The target is shikimate kinase from Lapidilactobacillus.

Target sequence: MAIILIGFMGAGKTTLARTLAQQHRLTFIDTDELLGRQFQTTTGNLFNQVGEEKFRRLEFETLRQTLSTDVPIVATGGGIIESSESRRLLQQAATVFWLNVDYSTCYRRIAADTTRPLVTQSTSDALYQRFCQRESIYRQVATHEITATKKSPRQLAEEIWQLKTS

Starting binder: MSEAEKAYEEFVEALKNGADEEELRKMQRKILELAEEEGLDPEEVNYAIYAPPIVYFLKRYGLLQ

Computed backbone of the complex, before any changes:
Amino acid sequence: MAIILIGFMGAGKTTLARTLAQQHRLTFIDTDELLGRQFQTTTGNLFNQVGEEKFRRLEFETLRQTLSTDVPIVATGGGIIESSESRRLLQQAATVFWLNVDYSTCYRRIAADTTRPLVTQSTSDALYQRFCQRESIYRQVATHEITATKKSPRQLAEEIWQLKTS
Amino acid sequence: MSEAEKAYEEFVEALKNGADEEELRKMQRKILELAEEEGLDPEEVNYAIYAPPIVYFLKRYGLLQ
Repeated sequence: MAIILIGFMGAGKTTLARTLAQQHRLTFIDTDELLGRQFQTTTGNLFNQVGEEKFRRLEFETLRQTLSTDVPIVATGGGIIESSESRRLLQQAATVFWLNVDYSTCYRRIAADTTRPLVTQSTSDALYQRFCQRESIYRQVATHEITATKKSPRQLAEEIWQLKTS
Repeated sequence: MSEAEKAYEEFVEALKNGADEEELRKMQRKILELAEEEGLDPEEVNYAIYAPPIVYFLKRYGLLQ
């Protein structure tokens, strides 16, 4: 029964998954990393190459197949909840953790990521609107909300582990 | 060739020959145990053992070439 991490881009899902795996001598899969390895590119580039519709299909099938394995920890992309099929998979899962990070923190992390040219976007307002839209869906889909404000990855991993094992 | 590499080659061969999911999972757990004993990078091993079944499915359903 996998621990599944959802949350906005820049929330730190992959770092948290890695920390959790290291603390408990477990493995993890980041579904965006898995896709990127298969196509030898970033998922951002893949999205641009194949378009949203095909990307959401690839994303859904990758999630479904990952959850059919016995991998104990799964980190997902920020857009995983955009597909109704992926939302249904997540709602059927027992342990979906929403890593709730405030917008300003996510934005700073996205802006620092040199693979995401935020300078080419017209406004941060569009990104904020996406954050707000997705926030309501993460809340609806998740079984647990983890407030990440002023907590280290180690503290967050401990919190998740206690919730899973209680 | 290390024990983990030998186990991985057996796993790839079993996948090509259509081994069932329970058998594949048993092989994956063995690879993880051997890789840990040998001090191999756990993230690289993790993506190596979980990607092939996923890739096979994506190719079978026309989602990957």

Every structure here is a model, and every statement about binding is a prediction drawn from that model, not a measurement.

## Step 1: E43Q+N46Y

We begin with two mutations in the binder's third helix. E43 forms a salt bridge with the target's R18 and touches its F28, while N46 lies against target T27 and I29, hydrogen bonding to T27 and the F28 backbone.

Computed binding goes up, so we keep both. Q43 gives up the salt bridge but takes over the bond to the F28 backbone, and Y46 spreads across target T27, I29 and V71. The pair probably divides the work well, with an amide for the strand's edge and a ring for its nonpolar face.

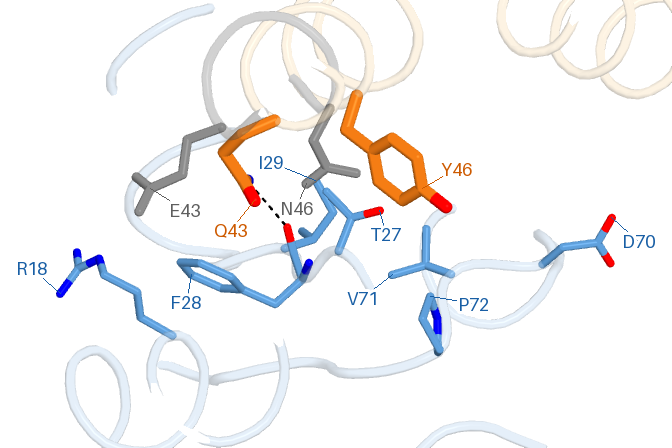
N46Y and E43Q near target R18, T27, F28, I29 and V71, with old side chains in gray, new ones in orange and target residues in blue. The close-ups each come from a single predicted structure, whose polar contacts are dashed; the text goes by what most predictions agree on, which may be fewer bonds.

## Step 2: E21A+Y50F+F57A+L64E

Binder E21 pairs with the target's R64, Y50 covers target I29, L34, T69 and V71, and F57 touches target E61 and R64. Binder L64 has no consistent partner.

Computed binding goes down. The model can no longer place the binder reliably, so there are no new contacts to read. Losing a salt bridge and a ring together could be responsible, but we can't single out a mutation.

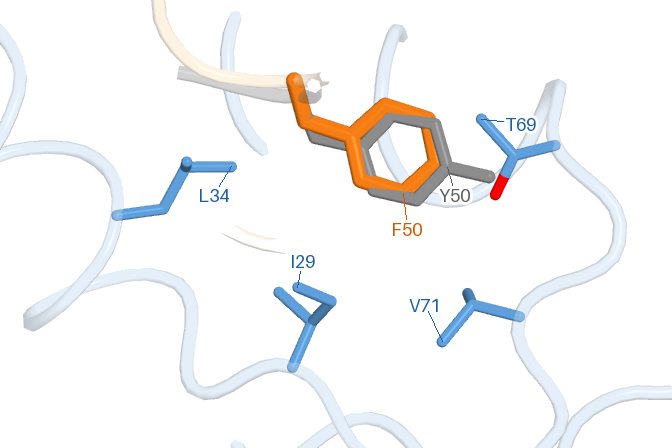
Y50F, shown with target I29, L34, T69 and V71.

## Step 3: Y50L

Now we change only binder Y50, the ring lying over the target's I29, L34, T69 and V71.

Up goes computed binding, by a large margin, and L50 stays. The leucine keeps target L34 and meets Q65 and T66. Binder Y46 gains a hydrogen bond to the target's V71 backbone, and P53 reaches target Q65, though a few other contacts go, including binder R29's salt bridge to D70. A compact side chain likely lets the helix seat better here.

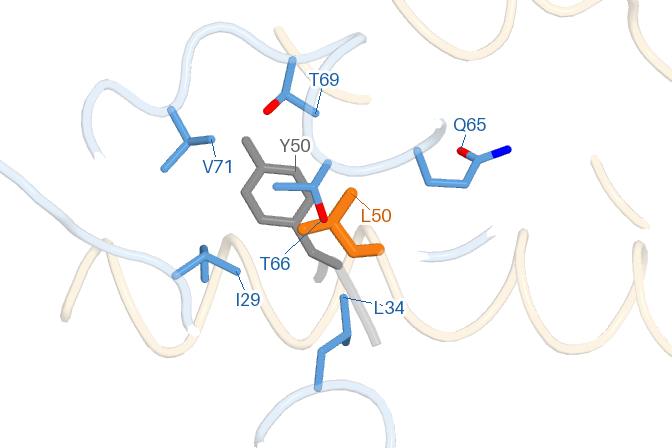
Y50L among target I29, L34, Q65, T66, T69 and V71.

## Step 4: E21D+E44I+P53S+L58A

Binder E21 and E44 form salt bridges with the target's R64 and R37. P53 rests against target Q65, and the binder's L58 against the target's F39 and L58.

With these four, computed binding goes down. D21 keeps its bridge, but I44 finds no partner, S53 only grazes Q65, and A58 holds just F39. Thinner packing along the helix and the lost charge pair are both plausible causes.

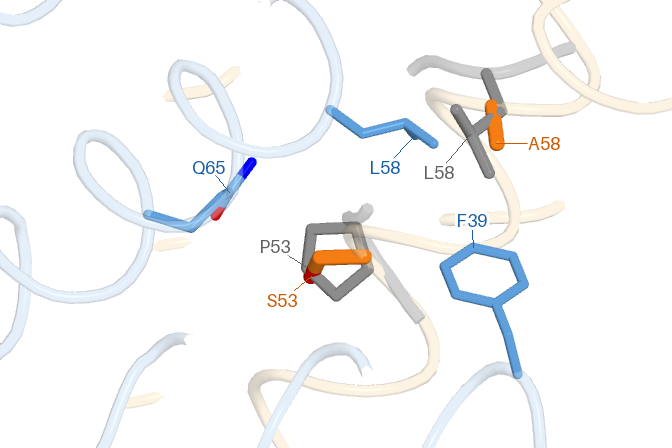
L58A and P53S beside target F39, L58 and Q65.

## Step 5: E21M+R25S+F57H+L58V

Again we replace binder E21, the partner of target R64, and binder L58, which meets target F39 and L58. We also change R25, against target S68 and near R64, and F57, against target E61.

Computed binding goes down. H57 adds a hydrogen bond to E61, but M21 cannot form the salt bridge, S25 hardly reaches S68, and V58 loses F39. The new bond apparently doesn't cover the losses.

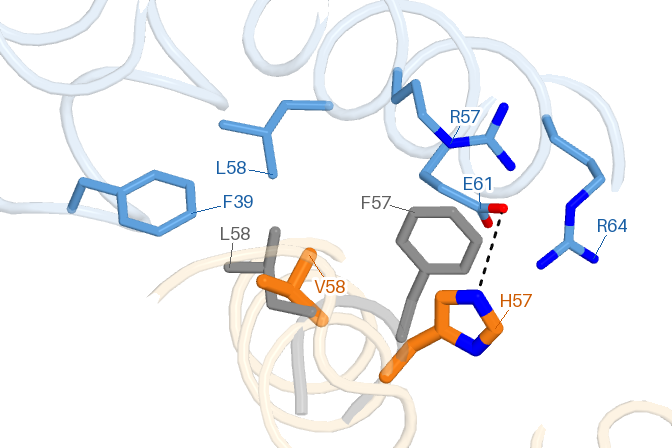
F57H and L58V with target F39, R57, L58, E61 and R64.

## Step 6: F57Y

Here we simply add a hydroxyl to binder F57, whose ring leans on the target's E61.

Computed binding holds steady, and we stay with phenylalanine. Y57 makes the same contact with no new hydrogen bond, so the hydroxyl seems to have nothing to do.

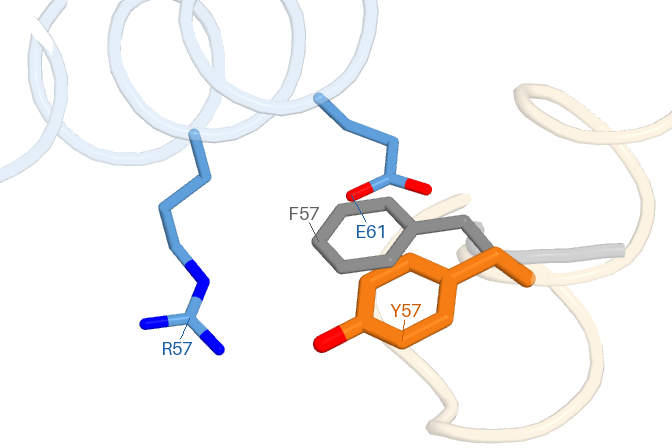
F57Y next to target R57 and E61.

## Step 7: R29H+L63W

Binder R29, in the second helix, now only brushes the target's D70. L63, in the binder's tail, lies against target K54 and R57.

This leaves computed binding about where it was, and neither mutation is kept. H29 and W63 touch the same partners as before, so the bigger ring appears to buy nothing.

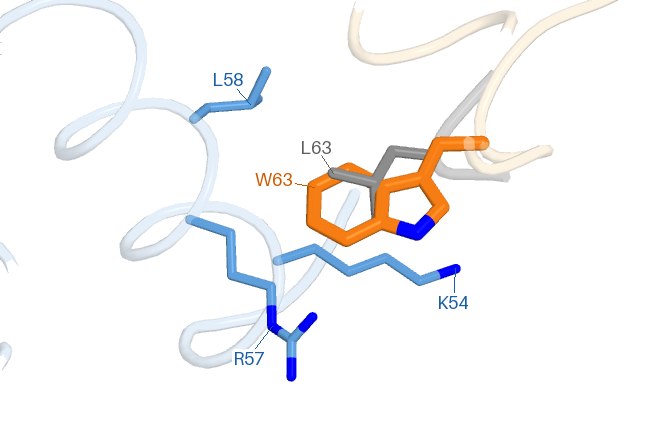
L63W beside target K54, R57 and L58.

## Step 8: K26R+P42Q+A51M+Y61K

These four binder residues do little at the interface. K26 and Y61 have no regular partner, P42 skims the target's T27, and A51 only just reaches target L34 and Q38.

Computed binding goes up, and all four join the best design so far. Q42 settles against T27, M51 extends to target R37 and Q38, and K61 forms a salt bridge with target E61, despite the like charge of R64 nearby. R26 still has no partner. Longer side chains probably bridge gaps at the rim, though this step can't divide the credit.

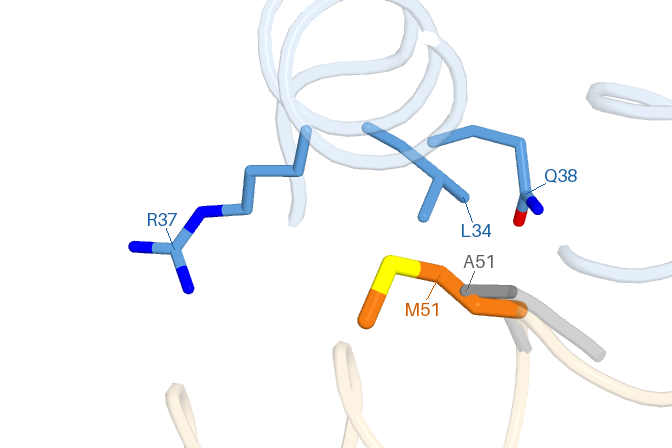
A51M facing target L34, R37 and Q38.

## Step 9: L63W

On this design we try tryptophan alone at binder L63, which touches the target's R57 and makes a backbone hydrogen bond to its K54.

There is no real change in computed binding, so leucine stays. W63 keeps R57 and adds target F60, but the bond to K54 goes. It looks like an even trade.

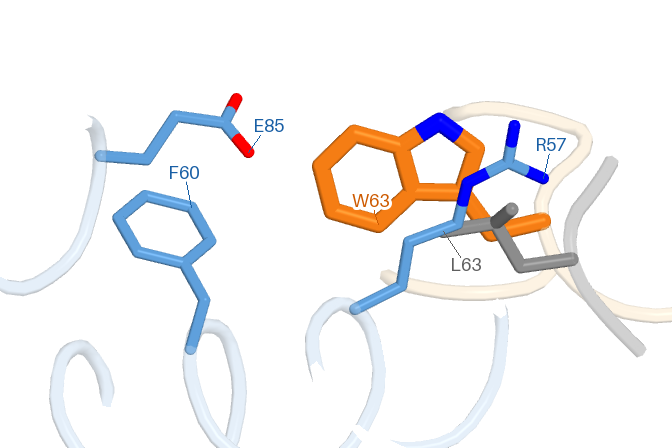
L63W with target R57, F60 and E85.

## Step 10: M51L

Binder M51 stretches along the target's R37 and Q38, and we swap it for a branched side chain that is also nonpolar.

Computed binding goes down. L51 touches target L34 and Q38 but misses R37. Binder Y46 also loses its bond to the V71 backbone, and K61 its salt bridge. The shorter, bulkier shape may shift the whole helix.

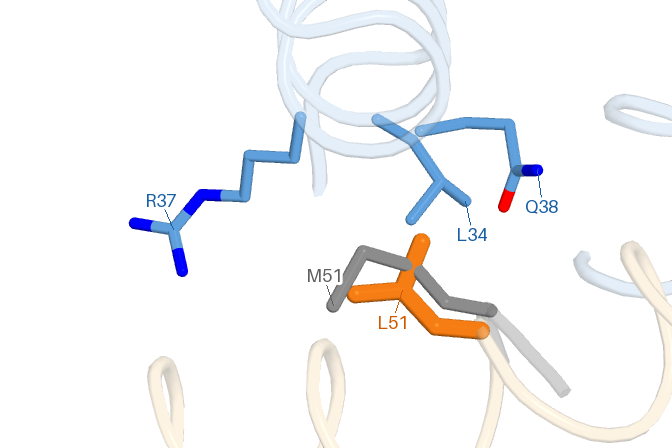
M51L near target L34, R37 and Q38.

## Step 11: M51E

Next we put a negative charge in place of binder M51, alongside its target partners R37 and Q38.

Computed binding stays level, and we keep methionine. E51 lies against Q38, with no salt bridge to R37. Glutamate shares methionine's two unbranched methylene groups, which suggests that shape counts for more here than being nonpolar.

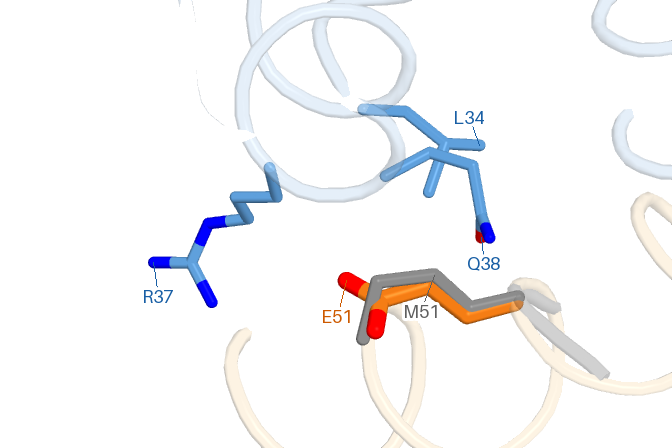
M51E with target L34, R37 and Q38.

## Step 12: E21F

Now binder E21, salt-bridged to the target's R64, becomes an aromatic ring.

Down goes computed binding. F21 rests on target S68 and leaves R64 without its acidic partner. Modest contact with a small polar residue is probably a poor exchange for that charge pair.

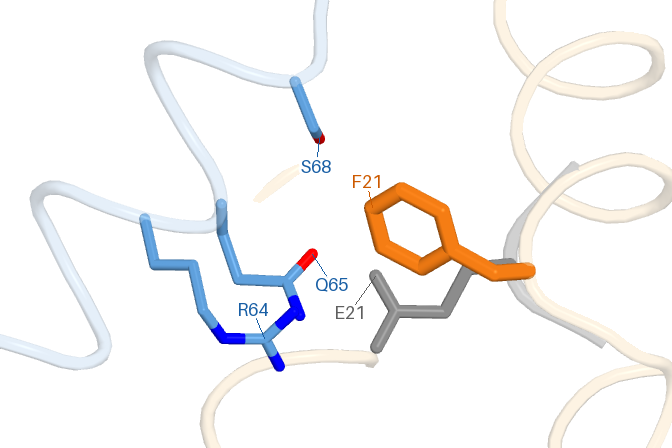
E21F near target R64, Q65 and S68.

## Step 13: Q28L

Binder Q28, in the second helix, makes only glancing contact with the target's T69.

With leucine there, computed binding goes down. L28 touches T69 just as lightly, so the local contact doesn't explain it. Elsewhere, binder R25 pairs with target D70 and L50 reaches T69, while the E21 salt bridge and V55's contact with target Q38 disappear, hinting at a shifted pose.

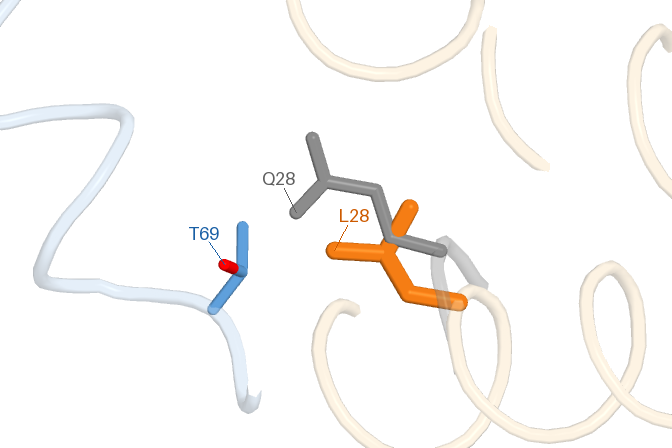
Q28L beside target T69.

## Step 14: R29H+F57Y

We combine two mutations seen on an earlier design. Binder R29 still brushes the target's D70, while F57 now sits against target Q65.

Computed binding goes down. H29 is as marginal as the arginine, and Y57 moves over to target E61. Binder Y46 loses its bond to V71, V55 loses Q38, and L58 loses E61. Neither mutation came with a drop before, so the pairing or the new background may matter.

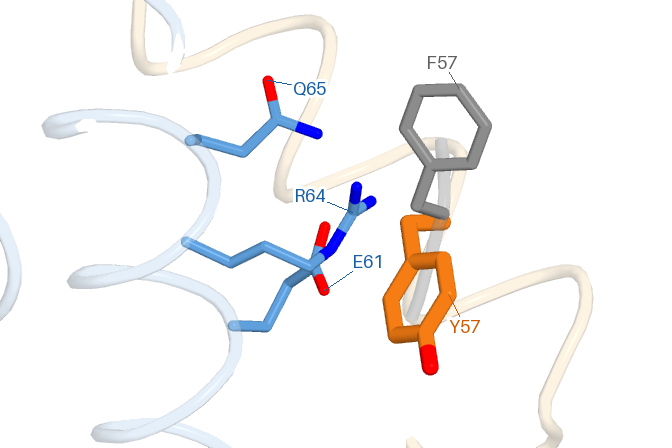
F57Y among target E61, R64 and Q65.

## Step 15: M51D

Back at binder M51, which spans the target's R37 and Q38, we try aspartate.

The result is that computed binding goes down. D51 scarcely reaches Q38. It carries the same charge as the tolerated glutamate but is one carbon shorter, so reach is the likely issue, as it may be for leucine.

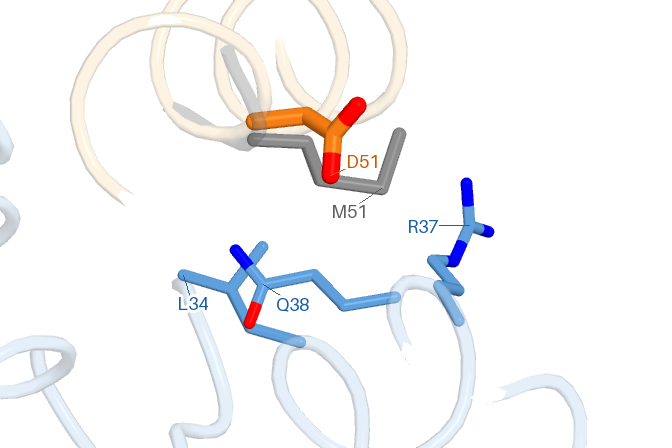
M51D facing target L34, R37 and Q38.

## Step 16: P53K+F57R+L63Y+L64I

Binder P53 and F57 both lean on the target's Q65. In the tail, L63 engages target K54 and R57, and L64 touches target F39.

Computed binding hardly moves, and the set isn't kept. K53 hydrogen bonds to target Q65 and S68, and the binder's new R57 lies along E61 and Q65, close to the positive R64. Y63 keeps only target R57, I64 loses F39, and binder E21 loses its salt bridge. Gains and losses seem to cancel.

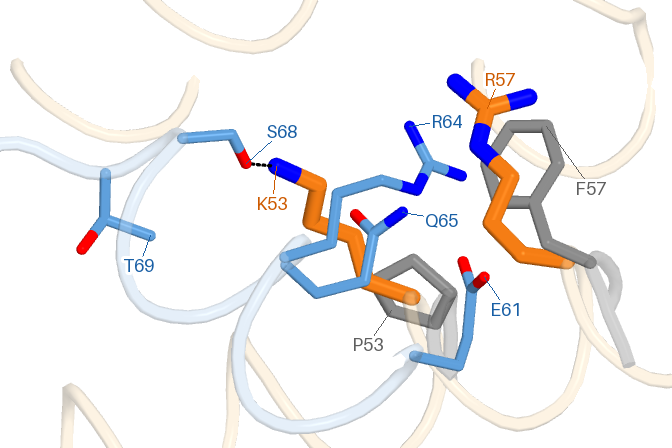
F57R and P53K with target E61, R64, Q65, S68 and T69.

## Step 17: R29K+E44I

Binder R29 is in slight contact with the target's D70, and E44 forms a salt bridge with target R37.

We see essentially unchanged computed binding and keep neither mutation. K29 makes a salt bridge with D70, while I44 loses touch with the target. One charge pair may simply be standing in for another.

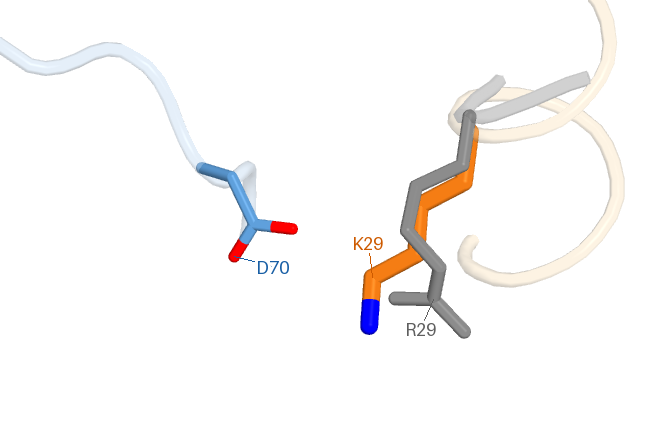
R29K beside target D70.

## Step 18: E21T+R25D+E44A+L63F

Binder E21 and E44 pair with the target's R64 and R37, R25 rests on target S68, and L63 holds target K54 and R57.

Computed binding goes down sharply. T21 and A44 have no lasting contacts, D25 only grazes S68, and F63 keeps R57 without the bond to K54. Binder K61 loses its bridge to target E61 as well. Stripping so many polar links at once is the likely cause.

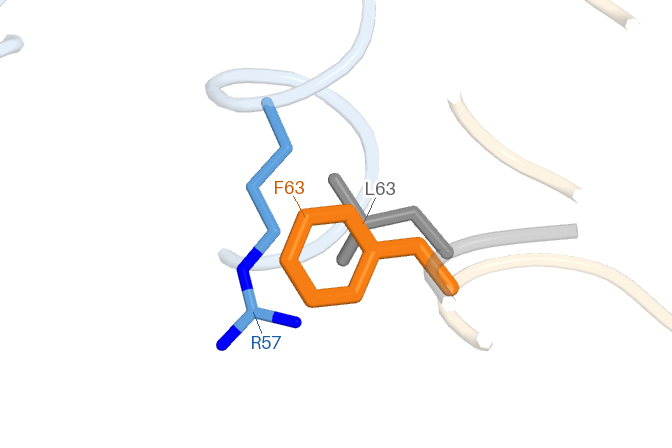
L63F against target R57.

## What the target wants

The best design overall comes from step 8 and carries K26R+P42Q+E43Q+N46Y+Y50L+A51M+Y61K. Its computed binding is far above the start's, and its interface is modelled with confidence.

Final binder: MSEAEKAYEEFVEALKNGADEEELRRMQRKILELAEEEGLDQQEVYYAILMPPIVYFLKRKGLLQ

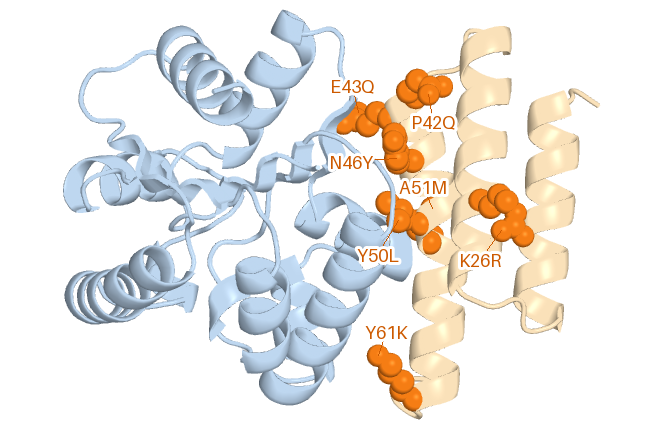
The whole final complex, with the target in pale blue, the binder in pale orange and side chains that differ from the start as orange spheres.

The predictions favor a binder whose third helix carries the interface. Along the target's T27 to D30 strand, they favor glutamine at binder position 43 and tyrosines at 46 and 47, which combine packing with hydrogen bonds to the target's backbone. Y47 and I54, both against target L34, are never varied, so their importance is inferred from contacts alone.

The clearest preference is for leucine over tyrosine at binder position 50, facing target L34, Q65 and T66. Position 51 suits a long, unbranched side chain that reaches target Q38, with methionine or glutamate favored over leucine or aspartate. Shrinking binder L58 fares poorly, though only ever alongside other mutations.

Around the rim, the predictions favor charge pairs: binder E21 with target R64, E44 with R37, and K61 with E61. A bridge can sometimes be traded for other contacts, but avoid removing several together or putting phenylalanine at 21. Avoid leucine at 28 too, and expect no predicted gain from larger rings at binder positions 57 and 63.